# Minibinder mutations against a DUF4325 domain-containing protein

The surface covered by the binder consisted mostly of strands near the N-terminus of the target, a DUF4325 domain-containing protein, and included both acidic and hydrophobic side chains. The binder was a helical protein of 89 residues. Nothing was tested at the bench, so all structures and effects on binding are predictions.

Target sequence: MRYSLCKDVGISENGGTYLTYGIKVFCKEGVKLIEDVSTDYYFVKSIVDRFTKFKLDPVHIYEAIQDAFAEY

Starting binder: SELERLVREFLRAAAEADVSQEELSRLASLFMEAKRLIRRLRRSPSGEDAEELQRVKNELLSVIGKLLKRVREAGIEYDAEEFYNALRN

A model of the two together, with the target as the first chain:
Amino acid sequence: MRYSLCKDVGISENGGTYLTYGIKVFCKEGVKLIEDVSTDYYFVKSIVDRFTKFKLDPVHIYEAIQDAFAEY
Amino acid sequence: SELERLVREFLRAAAEADVSQEELSRLASLFMEAKRLIRRLRRSPSGEDAEELQRVKNELLSVIGKLLKRVREAGIEYDAEEFYNALRN
Repeated sequence: MRYSLCKDVGISENGGTYLTYGIKVFCKEGVKLIEDVSTDYYFVKSIVDRFTKFKLDPVHIYEAIQDAFAEY
Repeated sequence: SELERLVREFLRAAAEADVSQEELSRLASLFMEAKRLIRRLRRSPSGEDAEELQRVKNELLSVIGKLLKRVREAGIEYDAEEFYNALRN
């Protein structure tokens, strides 16, 4: 299982855009994109590195992201 | 929805091609206007709103066409077929 950080673009309620970061999940079924995780590059990078190091099962990815935000 | 997914995919490609934040926001603003009009038309049919939605869709097509040329000139792979189909249907 592999995870990578990727650039994403968010859309605000006013129609503006902002640079943000998501997570690509490489699994047997293909590549999934978790959009707009955070605008904080280093936070998302730390999440991706941790998921890769611990070989997180993708079935737990949303819970793991939520846990990362709780520690943040 | 389907249109929002396509817009977000295009915005990512355009951002990779270094399209300015102002231009990306222009596209996003047109999408948000289309979204508002679609919601209004679902609740209450209106000839005026339908005409405005068509104008917004035409503007979206124009902006996408200009930006797509720049995306391709930047060497970024993006297939616009599904996006064009969504705006025409």

On the starting binder's first helix, Arg8 and Arg12 formed salt bridges with target Asp8 and Glu35, while Leu11 lay against target Val9 and Ile11. On its second helix, Gln21 and Ser25 hydrogen-bonded to target Thr17, and Ala28 and Met32 rested on target Ile11.

## Round 1: V7T and R12D

When V7T and R12D were introduced, the predicted complex was weaker. Binder Val7 had no stable contact, whereas Arg12 had paired with target Asp8 and Glu35. The variant could not be placed reliably, possibly because those carboxylates repelled the new aspartate.

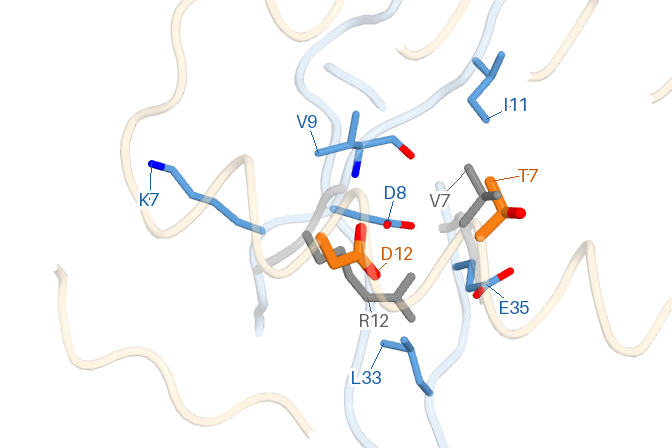
R12D and V7T overlaid on the earlier pose near target Asp8, Ile11 and Glu35, with old side chains gray, new ones orange and target residues blue. Only one of the repeated predictions is pictured each time, with dashes for its possible hydrogen bonds; the description keeps to bonds found in a majority of the models.

## Round 2: S29D and F31Q

S29D and F31Q, placed in the starting design, shifted predicted binding unfavorably. On the second helix, Ser29 had only grazed target Gly15, and Phe31 target Ile11. The variant's position was uncertain, and such light contacts did not explain the loss.

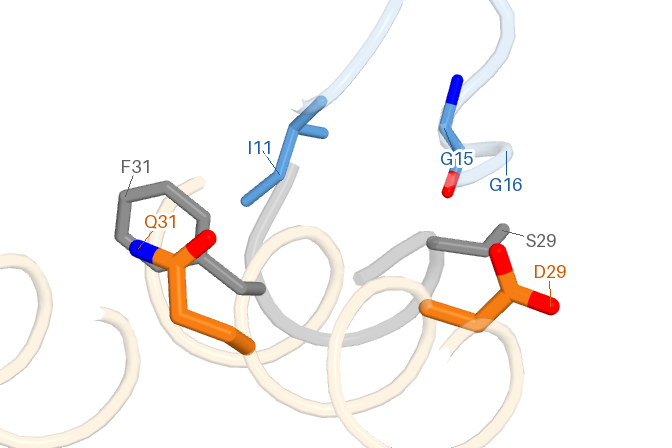
S29D and F31Q near target Ile11, Gly15 and Gly16.

## Round 3: R12E and A28M

R12E and A28M were tried, and modelled binding dropped. No dependable arrangement emerged. Glutamate reversed the charge facing target Asp8 and Glu35, and methionine added bulk where alanine had fitted against target Ile11. Either could have been responsible.

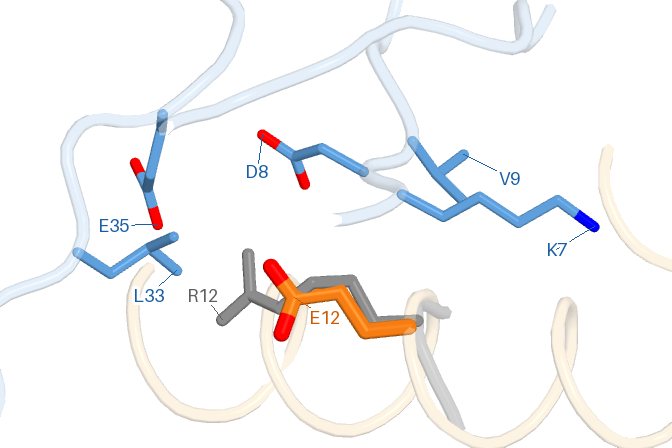
R12E overlaid on the earlier pose beside target Asp8, Leu33 and Glu35.

## Round 4: L27M and I64F

With L27M and I64F, the predicted complex was about as tight as before. Neither position, on the second and third helices respectively, made lasting contact with the target before or after. Binder Arg8 lost its hydrogen bond to the target Val9 backbone at no evident cost.

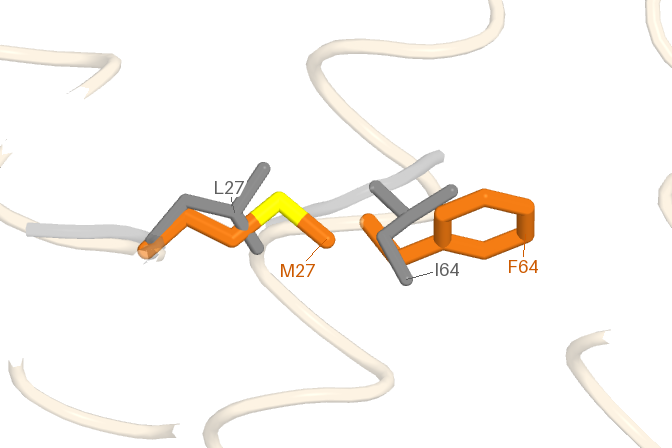
L27M and I64F, with no target residue close enough to draw.

## Round 5: A15M and S25Q

A15M and S25Q left computed binding roughly where it was. Binder Ala15 had just reached target Val9, while methionine settled against target Lys7 and Asp8. Gln25 gave up serine's hydrogen bonds to target Thr17 and merely skimmed that strand. A gain and a loss may have cancelled.

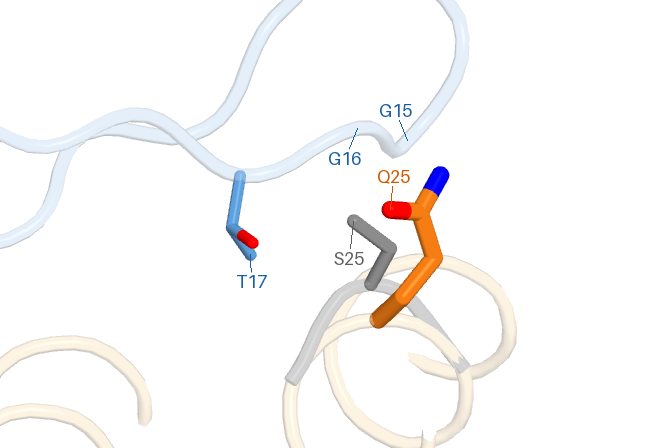
S25Q beside target Gly15, Gly16 and Thr17.

## Round 6: R12Y and A28N

R12Y and A28N were tested, and modelled binding fell. The binder's placement became unreliable. Tyrosine could not supply arginine's salt bridges, and asparagine put a polar group where alanine had met the hydrophobic target Ile11, so both were plausible causes.

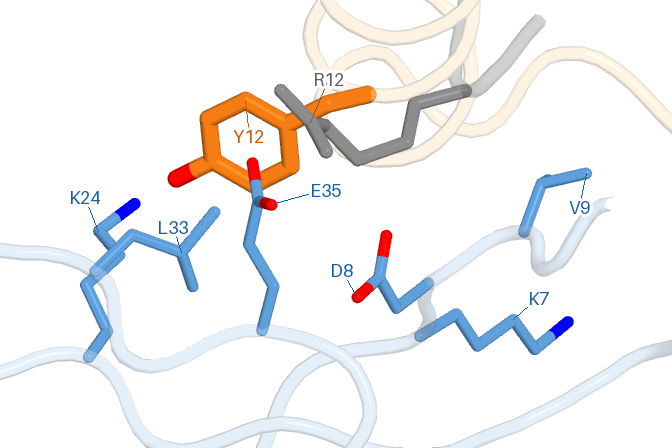
R12Y near target Asp8, Leu33 and Glu35.

## Round 7: L24M and M32V

When L24M and M32V were introduced, the predicted complex was tighter, and this variant became the best design so far. Binder Leu24 had brushed target Thr17, and methionine also brushed target Val9. Position 32 moved from target Ile11 to Gly15, whose lack of a side chain may have let the compact valine sit close. The two contributions were not separated.

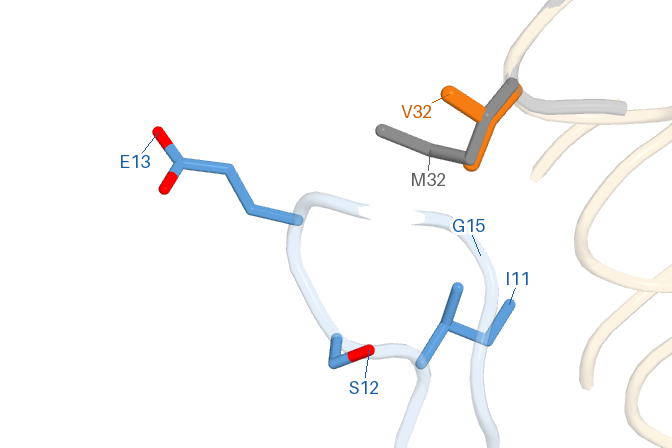
M32V near target Ile11, Glu13 and Gly15.

## Round 8: L11A

L11A, placed in the best design so far, shifted predicted binding very unfavorably. Leucine had covered target Val9 and Ile11, and with alanine no trustworthy complex was obtained. A methyl group was probably too small to fill this hydrophobic spot.

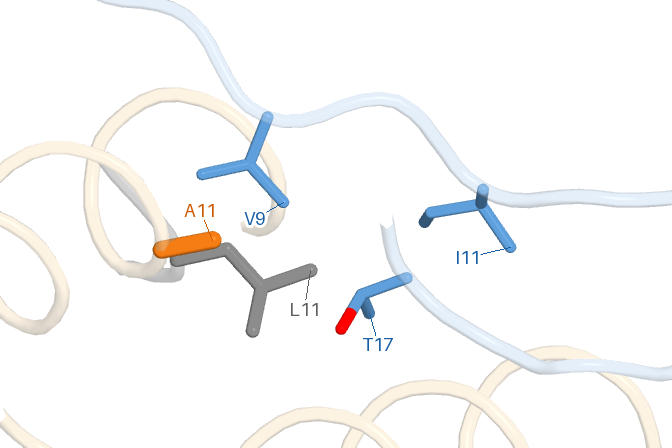
L11A facing target Val9, Ile11 and Thr17.

## Round 9: L11F and S25N

L11F and S25N were tried, and modelled binding dropped steeply. The binder had no well-defined position. Phenylalanine may have been too bulky for leucine's place against target Val9 and Ile11, although the replacement of Ser25, which had hydrogen-bonded to target Thr17, could also have contributed.

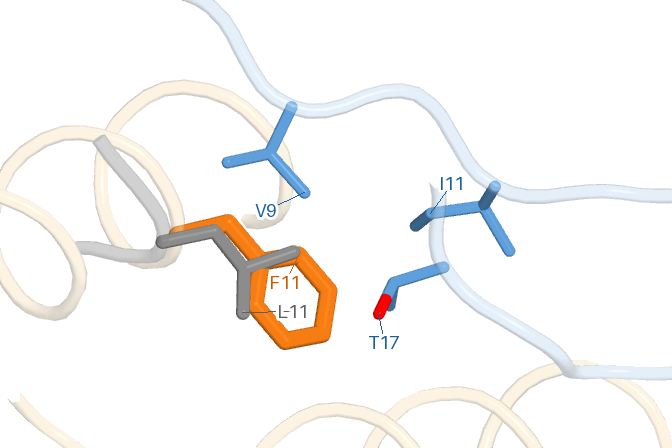
L11F facing target Val9, Ile11 and Thr17.

## Round 10: R8E and R12E

With R8E and R12E, the predicted complex was far weaker. Both arginines had formed salt bridges with target Asp8 and Glu35. Two glutamates there likely turned attraction into repulsion, and the variant could not be positioned with any certainty.

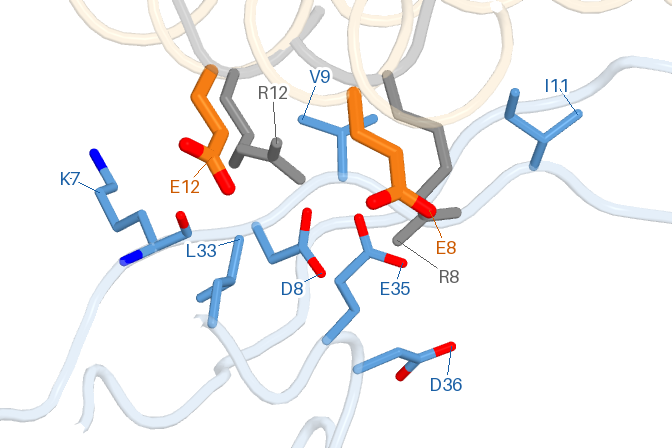
R8E and R12E overlaid on the earlier pose near target Asp8, Glu35 and Asp36.

## Round 11: R12L and M24T

R12L and M24T shifted computed binding sharply for the worse. No reliable placement was found. Leucine lacked the charge to pair with target Asp8 and Glu35, and the shorter threonine may have lost methionine's light contact with target Val9 and Thr17.

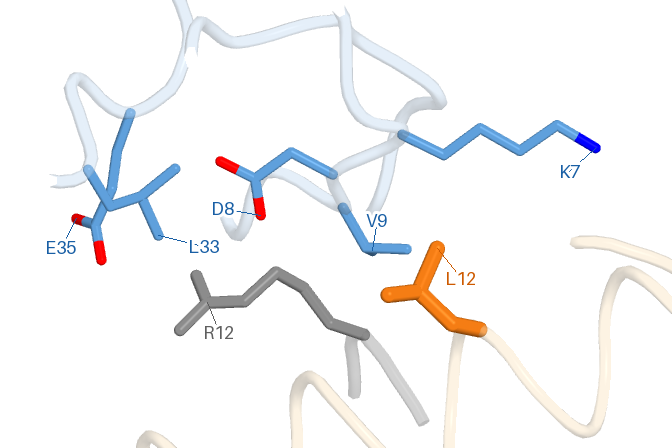
R12L near target Asp8, Leu33 and Glu35.

## Round 12: Q21L and S25N

Q21L and S25N were tested, and modelled binding rose, making this the best design so far. Binder Gln21 had offered a hydrogen bond to the target Thr17 backbone. Leu21 bonded to Thr17 through its own backbone and nestled against target Thr17, Tyr18 and Leu19, while Asn25 kept the hydrogen bonding that serine had provided.

Elsewhere, binder Met24 closed onto target Val9, Arg8 reached target Ile11, and Arg36 hydrogen-bonded to the target Glu13 backbone. Added hydrophobic burial plausibly helped, though neither mutation was tested alone. That Asn25 was accommodated here pointed to L11F as the likelier problem in round 9.

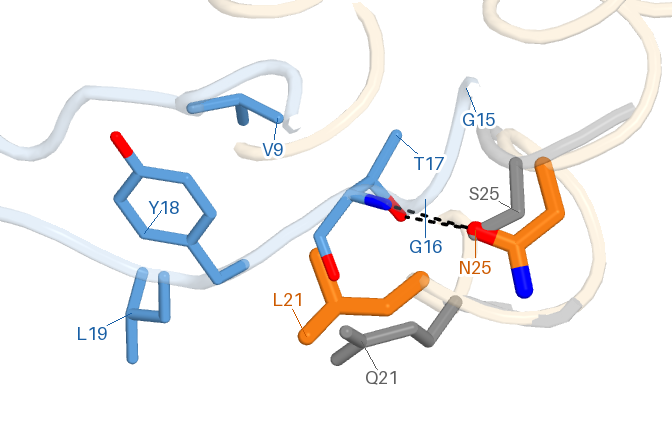
Q21L and S25N along target Gly16, Thr17, Tyr18 and Leu19.

## Round 13: A15L

When A15L was introduced, the predicted complex was tighter, and the mutation was carried forward. On the first helix, alanine had scarcely reached target Lys7 and Val9, whereas leucine lay against Lys7, Asp8, Val9 and Leu19. Filling this space apparently outweighed the loss of contact between binder Arg8 and target Ile11.

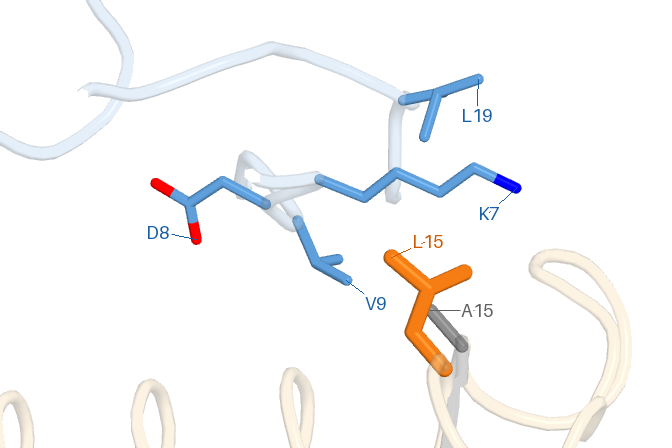
A15L beside target Lys7, Asp8, Val9 and Leu19.

## Round 14: R8Y and L15I

R8Y and L15I, placed in the best design so far, left predicted binding about where it was. Tyr8 traded arginine's salt bridges and hydrogen bond for contact with target Ile11. Ile15 still met target Lys7 and Val9 but not Asp8 or Leu19. Binder Arg12 gained packing against target Glu35, which may have helped compensate. Neither mutation was kept.

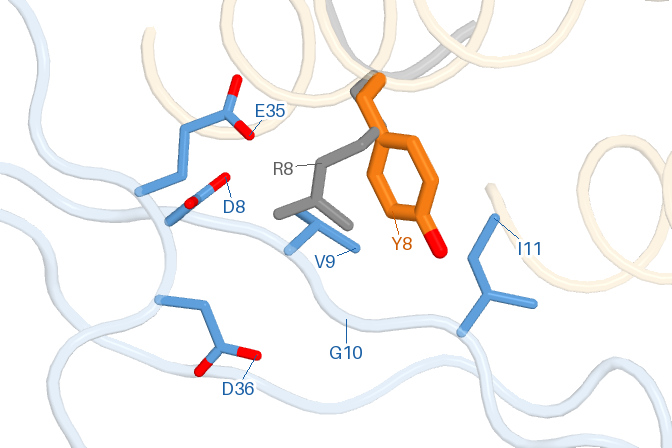
R8Y near target Asp8, Ile11 and Glu35.

## Round 15: R8Y and L21R

R8Y and L21R were tried, and modelled binding dropped. Tyr8 again gave up the salt bridges, this time resting on target Gly10 and Ile11. Where Leu21 had fitted against target Val9, Thr17, Tyr18 and Leu19, arginine only grazed Thr17 and Leu19, and binder Met24 came away from Val9. Since R8Y had been tolerated in round 14, a charge on this largely hydrophobic patch was the likelier cause.

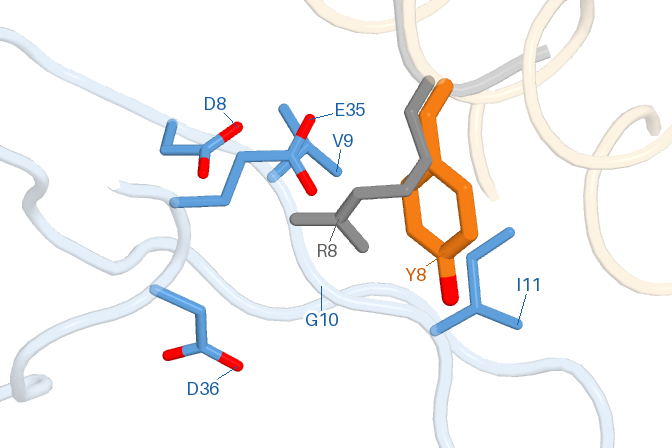
R8Y near target Gly10, Ile11 and Glu35.

## Round 16: R12Y

With R12Y alone, the predicted complex was far weaker. Tyrosine kept arginine's contact with target Leu33 but lost the packing on Asp8 and the salt bridges to Asp8 and Glu35. This suggested that the positive charge at binder position 12 mattered greatly, in line with every earlier replacement there.

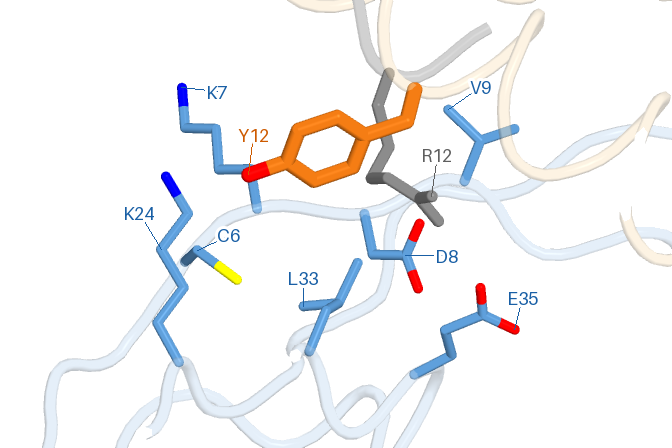
R12Y beside target Asp8, Leu33 and Glu35.

## Round 17: R12W and L21V

R12W and L21V shifted computed binding very unfavorably. Tryptophan lost the salt bridges and lay on target Lys7, Asp8, Val9 and Leu19, seemingly displacing binder Leu15 from most of that patch. The shorter Val21 kept none of leucine's steady contacts around target Thr17. New contacts from binder Val7 to target Ile11 and from Ala28 to target Gly15 evidently did not compensate.

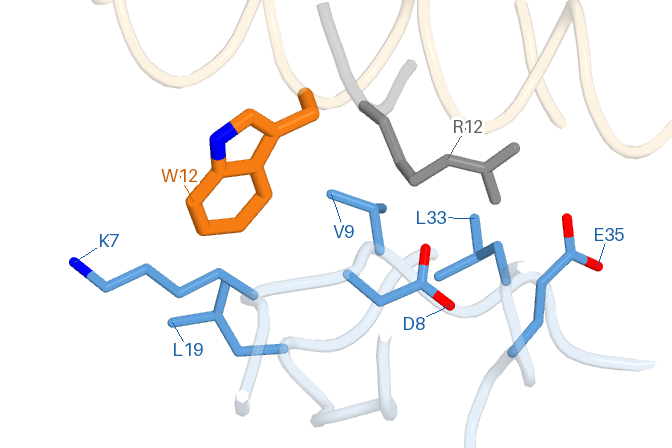
R12W near target Lys7, Asp8, Val9 and Leu19.

## The resulting design

The best design overall came from round 13 and carried A15L, Q21L, L24M, S25N and M32V. It was predicted to bind far better than the starting design, with a confidently modelled interface.

Final binder: SELERLVREFLRAALEADVSLEEMNRLASLFVEAKRLIRRLRRSPSGEDAEELQRVKNELLSVIGKLLKRVREAGIEYDAEEFYNALRN

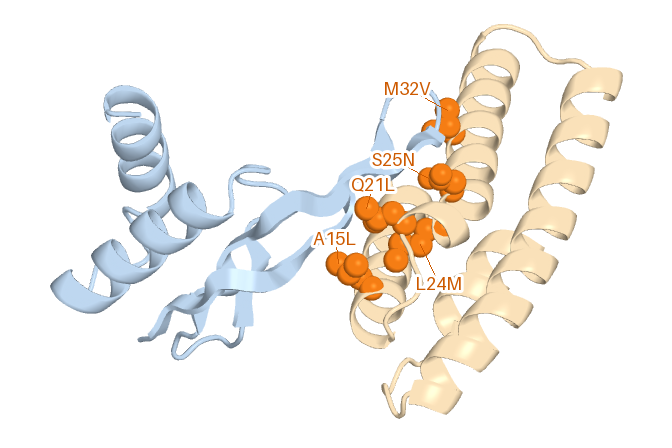
The whole final complex, with the target pale blue, the binder pale orange and side chains that differ from the start as orange spheres.

## What this target wants from a binder

The predictions favored arginine at binder position 12, paired with target Asp8 and Glu35; every variant with an acidic, aliphatic or aromatic replacement fared worse. Arg8 engaged the same acids but appeared more dispensable.

They also favored leucine at binder positions 11, 15 and 21, covering the surface around target Val9, Ile11, Tyr18 and Leu19. At position 25, serine or asparagine supplied hydrogen bonds to target Thr17. The rest of the second helix completed the interface, with Met24 on target Val9, Ala28 and Phe31 on target Ile11, and Val32 and the Ser29 backbone at target Gly15.

The changes to avoid, by these predictions, were removing Arg12, placing acids opposite the target's acids, and shrinking Leu11. Enlarging Leu11, or making position 21 shorter or charged, also looked unfavorable, although those mutations were seen only in combination with others.